# Side-chain changes in a minibinder against RimM

The target is the ribosome maturation factor RimM from Gammaproteobacteria, a protein that helps assemble the small ribosomal subunit. The site is a set of strands with exposed hydrophobic side chains, bordered by loops that carry glycines and charged residues.

Target sequence: MGRLGAARGLKGWLRVKSFADPPEQLENYRTWNLLVNDQCREMTLRRFRTTPRGLECLLDGVETRDAAEALRGAEIRVNRADLPPAGENEWYWADLEGLDVLNLEGRLLGRVHGLMATGANDVLIVQGERRRLIPFVQGSRVREIDLQARQLIVDWDPAD

Starting binder, 63 residues: DEEFSPEEVAEIFEEELQNPTIDRLLLNAMLDFLQEMLPDIEDPALRRRYENAMRRIRARLAQ

Structure prediction before any mutation:
């Protein structure tokens, strides 16, 4: 699910390379299994933040730069079953990947290929005959997300 | 290693900006994304592509 990078600062913060999609989904896992030199350690995520330079985390019990550097390069593994239940009108990116994207007239535009996320103004990447960029704005351009039918309904002109 | 490299983002957004009737919510989202990435762009040529795209987006939003 990800990999720990270099220590950041003196208080135990670590850079995070997330392989989740969106990368911030890793924050939703409270328990991380870290593989360090073929030994697995279970650790609790205390804080997670997005900075202009990338993602950073603070793990419970890692309070110094030396302790953080000892974890550099660790592979981050998580169990999907450990995800908290999504709230009403919430979902995880992993649940959206590969969904069929249809417009209001039922025309298939493609499938969800990716998300360019800032957290506030996200762009959905839809791959069909061509790549389409659709603003991920629920109640506006995104009208319905049906995970059971694996469909995402958008208010979008096929010509766009 | 993000799913979309900084170079891929520039290419994708430059292509989208060729659409004369681009959705305004999309323009805003694209601008936000470029602003978030710009401080991490070290290559001067790529930084200029980002800045040019942002300028084009702002001009379209001003219309």
């Amino acid at each position: 699910m990800g990999r720990l990078g270099a220590a950041r600062g003196l208080k135990g913060w670590l850079r995070v390379k997330s392989f989740a999609d969106p990368p911030e989904q890793l924050e939703n896992y409270r328990t991380w299994n870290l593989l360090v030199n073929d030994q697995c350690r279970e650790m609790t995520l205390r804080r997670f933040r997005t900075t202009p330079r990338g993602l950073e985390c603070l793990l419970d019990g890692v309070e110094t730069r030396d302790a953080a550097e000892a974890l550099r390069g660790a592979e981050i593994r998580v169990n999907r079953a450990d995800l908290p239940p999504a709230g009403e009108n919430e979902w995880y990116w992993a649940d959206l990947e590969g969904l069929d994207v249809l417009n209001l007239e039922g025309r298939l535009l493609g499938r969800v290929h990716g998300l360019m996320a800032t957290g506030a103004n996200d762009v959905l990447i839809v791959q069909g005959e061509r790549r389409r960029l659709i603003p991920f704005v629920q109640g506006s351009r995104v009208r319905e997300i049906d995970l059971q039918a694996r469909q995402l309904i958008v208010d979008w002109d096929p010509a766009d | 290693d993000e799913e979309f490299s900084p170079e891929e983002v520039a290419e994708i957004f430059e292509e989208e900006l060729q659409n004369p009737t681009i959705d305004r919510l999309l323009l805003n989202a694209m601008l936000d994304f470029l602003q978030e990435m710009l401080p991490d762009i070290e290559d001067p040529a790529l930084r200029r592509r980002y800045e040019n795209a942002m300028r084009r987006i702002r001009a379209r939003l001003a219309q």

All structures and effects on binding described here come from computational prediction, and none has been measured. Each variant is built on the current lead and compared with it, beginning with the starting binder.

## Phe4Val

Phe4, in the binder's N-terminal loop, rests against target Met116 and Ile125. Valine leaves the predicted hold on the target looser, and the starting binder remains the current lead. The variant cannot be placed reliably, perhaps because valine is too short to cover this hydrophobic patch.

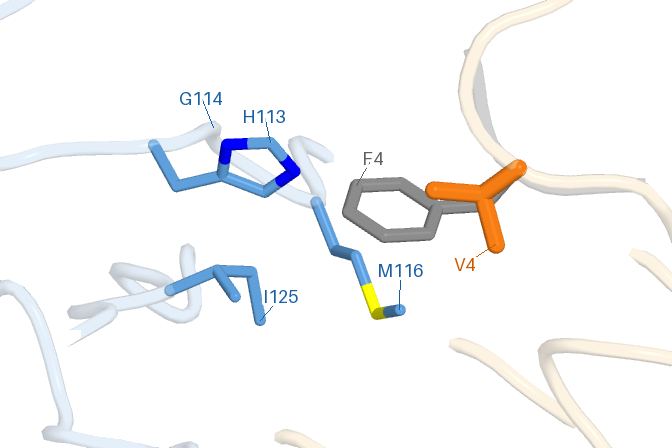
Phe4Val laid onto the earlier pose, with the old side chain gray, the new one orange, and target His113, Gly114, Met116 and Ile125 blue. Here and below, any dashes link polar atoms that lie close in one sampled model; the discussion ignores those that don't recur across predictions.

## Asn19Arg

Asn19, in the loop between the binder's first and second helices, only grazes target Asp160. Arginine gives a better predicted binder, which becomes the current lead. The pose shifts, and Arg19 lies against target Asp160 and hydrogen-bonds to the backbone of Ala159. These gains apparently outweigh any repulsion from nearby target Arg130.

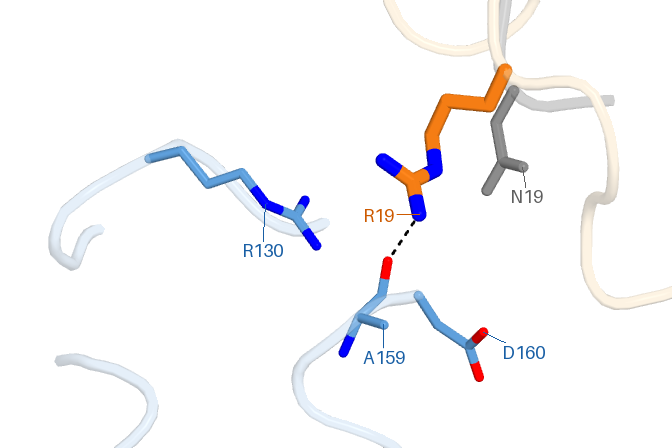
Asn19Arg beside target Arg130, Ala159 and Asp160, with the old binder laid onto the new pose.

## Phe13Ser/Asp32Tyr

Phe13, on the binder's first helix, contacts target Met116 and Leu133, while Asp32, on the second, hydrogen-bonds to target Asn121. Predicted binding worsens sharply, and the pair is dropped. No dependable pose emerges. Losing an aromatic ring from the hydrophobic patch is a plausible cause, but neither change is tested alone.

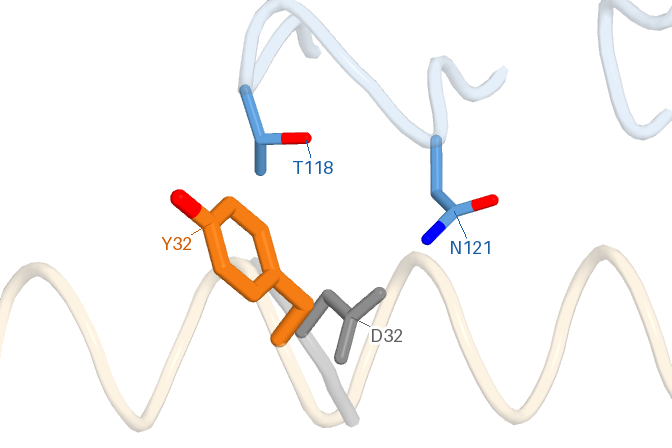
Asp32Tyr near target Thr118 and Asn121, with the variant laid onto the earlier pose.

## Asp32Ala

This change removes the binder carboxylate that hydrogen-bonds to target Asn121. The modelled hold stays about as it was, and the current lead is unchanged. Ala32 now touches target Gly119, whose backbone gains a hydrogen bond from binder Glu36, possibly making up for the loss.

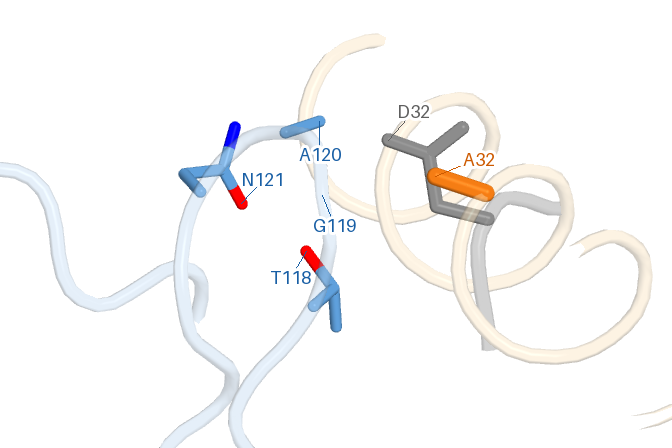
Asp32Ala beside target Thr118, Gly119, Ala120 and Asn121.

## Asp23Tyr/Phe33Asp

Binder loop residue Asp23 forms a salt bridge with target Arg141 and touches Trp156. Phe33, on the second helix, covers target Met116, Ala117 and Thr118. The result is a far worse predicted binder, and neither change is kept. There is no reliable pose to inspect; the removed salt bridge, a charge beside target Met116, or both could be responsible.

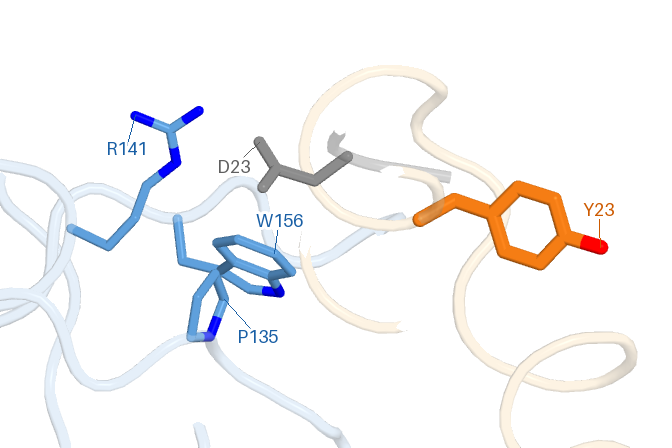
Asp23Tyr near target Pro135, Arg141 and Trp156, with the variant laid onto the earlier pose.

## Asp23Glu/Asp40Tyr

Binder Asp23 pairs with target Arg141, and Asp40, on the second helix, with target Arg53. Computed binding worsens, so both aspartates stay. Glu23 keeps the salt bridge but sits near the like charge of target Asp160, and Tyr40 finds no lasting partner. The pose shifts, and binder Arg19 loses its contacts with target Ala159 and Asp160. Either change could account for the cost.

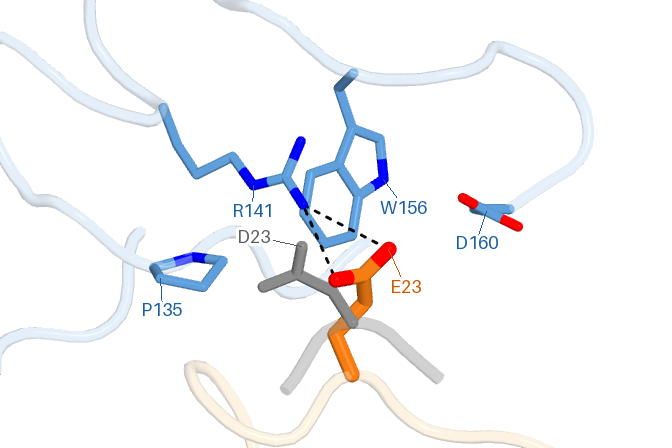
Asp23Glu among target Pro135, Arg141, Trp156 and Asp160.

## Pro39Tyr

Pro39, on the binder's second helix, just brushes target Arg53. Tyrosine leaves the predicted hold essentially unchanged and is not adopted. Although the pose moves, the ring makes no persistent contact, suggesting that this position lies outside the working interface.

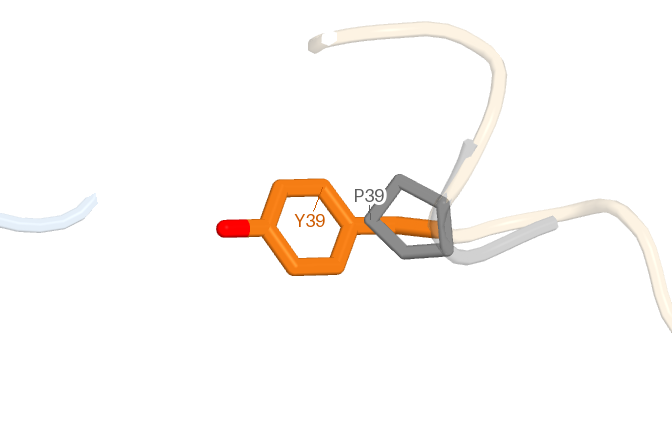
Pro39Tyr, with the old binder laid onto the new pose and no target residue close enough to draw.

## Leu26Trp

Leu26, on the binder's second helix, nestles against target Val123, Leu133 and Pro135. Tryptophan makes a much worse binder in the prediction, and leucine stays. The variant has no trustworthy pose, probably because the indole is too bulky for the space leucine fills.

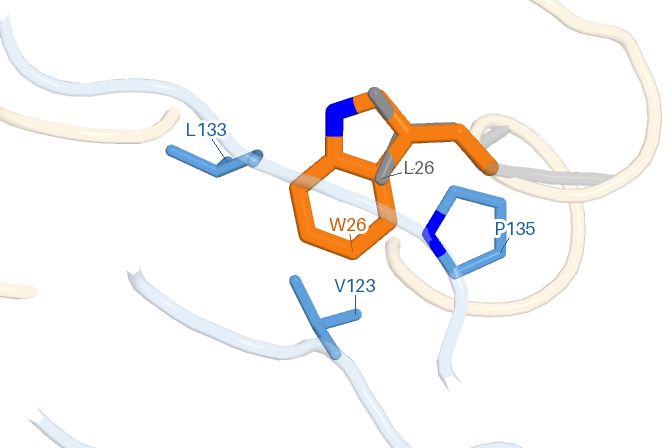
Leu26Trp against target Val123, Leu133 and Pro135, with the variant laid onto the earlier pose.

## Arg19Leu

Binder Arg19 reaches from its loop to target Asp160 and the backbone of Ala159. With leucine, modelled binding weakens, so arginine is retained. Leu19 makes no consistent contact, which fits a shorter side chain that cannot donate a hydrogen bond.

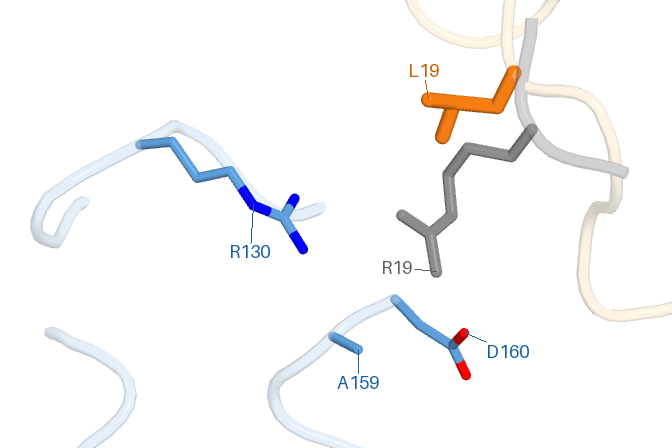
Arg19Leu near target Arg130, Ala159 and Asp160.

## Asp1Ile

Asp1, at the binder's N-terminus, makes only glancing contact with target Arg3. Isoleucine tightens the predicted hold, and this variant becomes the current lead. In a shifted pose, Ile1 lies against target Trp93, Glu97, Gly114 and Leu115, with its backbone hydrogen-bonded to Glu97. Binder Glu2 also gains a backbone-to-backbone hydrogen bond with target His113. A hydrophobic side chain seems to help the terminus settle onto this partly nonpolar surface.

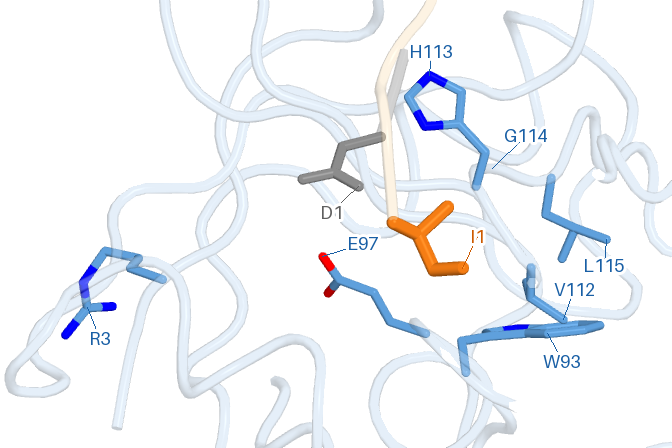
Asp1Ile with target residues including Arg3, Trp93, Glu97, Gly114 and Leu115.

## Ile12Met

Ile12, on the binder's first helix, contacts target Met116, Arg131 and Leu133. Methionine yields a worse predicted binder and is set aside. It still touches target Met116 and Arg131 but misses Leu133, and binder Glu2 loses its backbone bond to target His113. Branched isoleucine may fill this spot better than a flexible, linear chain.

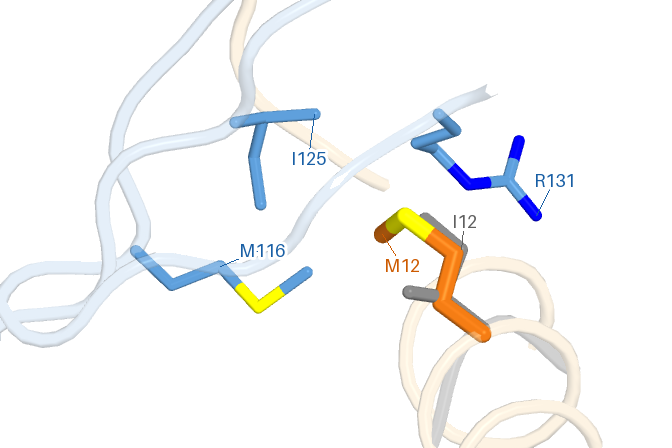
Ile12Met near target Met116, Ile125 and Arg131, with the old binder laid onto the new pose.

## Leu26Phe

Here phenylalanine replaces the binder leucine seated on target Val123, Leu133 and Pro135. Predicted binding falls steeply, and the current lead stands. As with tryptophan, no convincing pose is found, so the site appears to select for size and shape as well as hydrophobicity.

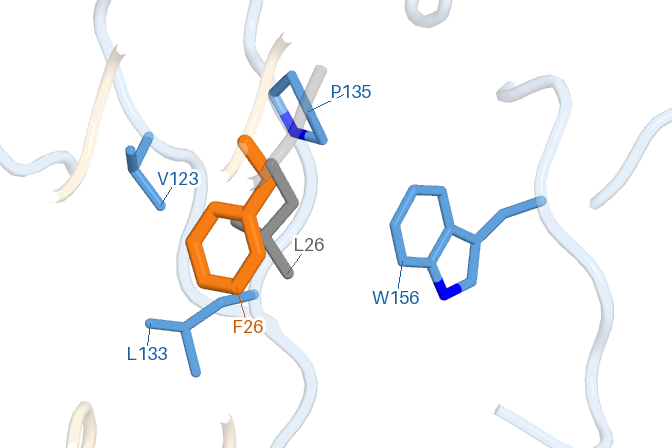
Leu26Phe beside target Val123, Leu133, Pro135 and Trp156.

## Leu25Lys

Leu25, early in the binder's second helix, leans on target Pro135 and Arg141. Lysine loosens the computed hold and is not kept. Lys25 touches target Pro135 but no longer Arg141, plausibly through charge repulsion. Farther away, binder Glu2 gains a hydrogen bond to target His113, while binder Ile1 loses touch with target Leu115.

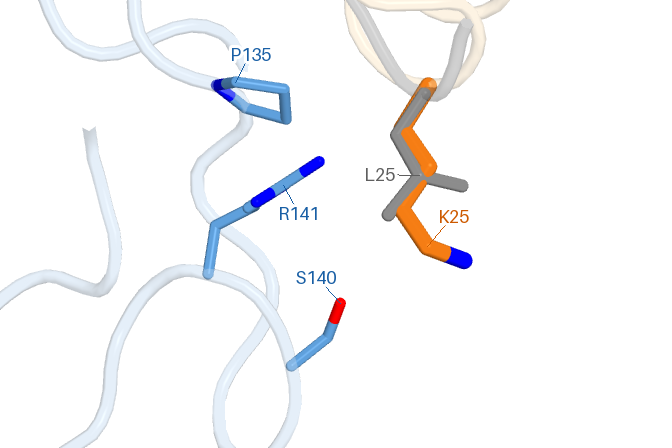
Leu25Lys near target Pro135, Ser140 and Arg141.

## Asp32Ala/Phe33Lys

On the binder's second helix, Asp32 hydrogen-bonds to target Asn121, and Phe33 lies over target Met116, Ala117 and Thr118. Together the changes give a better predicted binder, which becomes the current lead.

Ala32 touches target Gly119, while Lys33 stays against target Met116 and Thr118 and hydrogen-bonds to the backbone of Ala117. The pose shifts, with binder Ile1 and Glu2 losing their backbone hydrogen bonds and Ile1 leaving target Gly114. Asp32Ala alone was about neutral in an earlier lead, which points toward lysine and its combination of aliphatic stem and polar tip, though the changes may depend on each other.

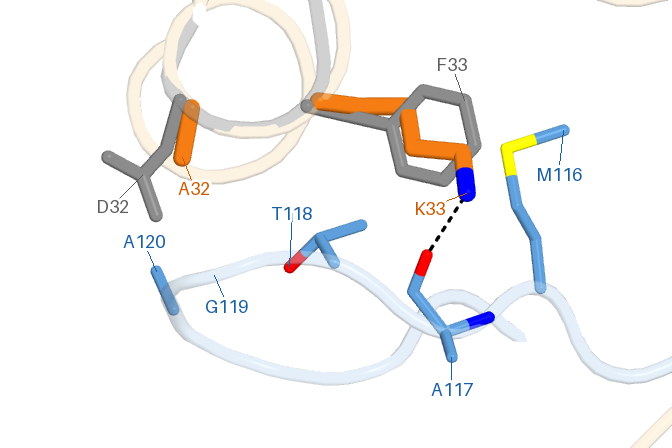
Asp32Ala/Phe33Lys along target Met116 to Ala120, with the old binder laid onto the new pose.

## Arg19Ala

Binder Arg19 still contacts target Ala159 and Asp160, close to Arg130. Binding is predicted to worsen with alanine, and arginine stays. Like leucine, alanine makes no stable contact, supporting the idea that this position needs reach and a hydrogen-bond donor.

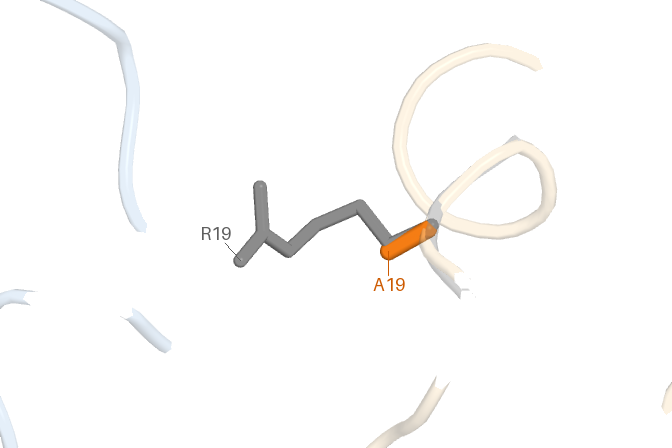
Arg19Ala, with the old binder laid onto the new pose and no target residue near enough to draw.

## Glu16Arg

Glu16, on the binder's first helix, rests on target Leu133. Reversing its charge leaves the modelled hold about the same, and the change is not carried forward. Arg16 also rests on target Leu133, although binder Arg19 loses contact with target Asp160. The side chain's aliphatic portion probably matters more here than its charge.

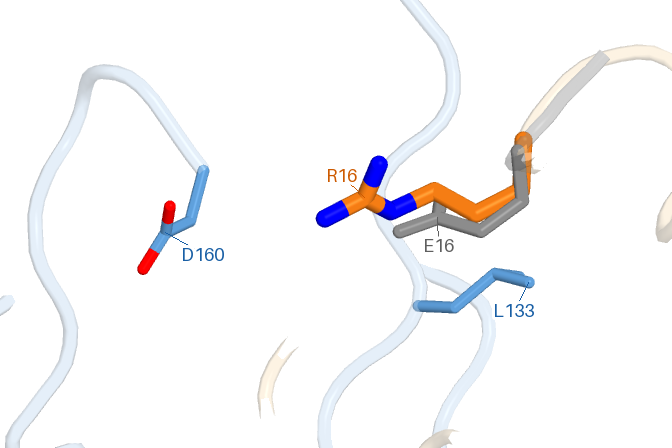
Glu16Arg near target Leu133 and Asp160.

## The design with Asp1Ile/Asn19Arg/Asp32Ala/Phe33Lys

The best design overall carries these four changes. It is predicted to bind far better than the starting binder, with a confidently modelled interface.

Final sequence: IEEFSPEEVAEIFEEELQRPTIDRLLLNAMLAKLQEMLPDIEDPALRRRYENAMRRIRARLAQ

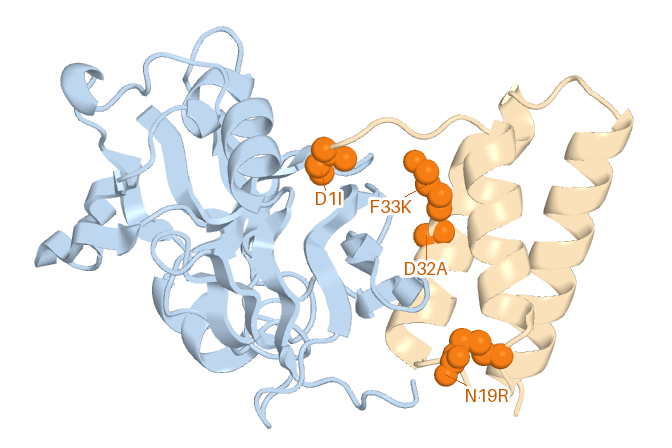
The whole final complex, with the target pale blue, the binder pale orange and the side chains that differ from the start as orange spheres.

## What RimM wants from a binder

The predictions favor hydrophobic cover over target Met116, Val123, Leu133 and Pro135, supplied by binder Phe4, Ile12, Leu25 and Leu26. Binder Phe13 probably belongs in this group, although it was changed only in a pair.

Around that core, they favor polar side chains that reach the target's loops: binder Arg19 to the backbone of target Ala159, and binder Lys33, alongside Ala32, to that of target Ala117. Binder Glu15 and Asp23 pair with target Arg131 and Arg141, respectively, though their individual worth is untested. Isoleucine is preferred to aspartate at binder position 1, but its contacts do not persist in the final pose, where binder Glu2 meets target Trp93. Binder positions 16 and 39 tolerate the changes tried.

Among single changes to the binder, the predictions argue most strongly against an aromatic ring at position 26. They also disfavor shrinking Phe4 to valine, swapping Ile12 for unbranched methionine, putting lysine at 25, and replacing Arg19 with a shorter, nonpolar side chain.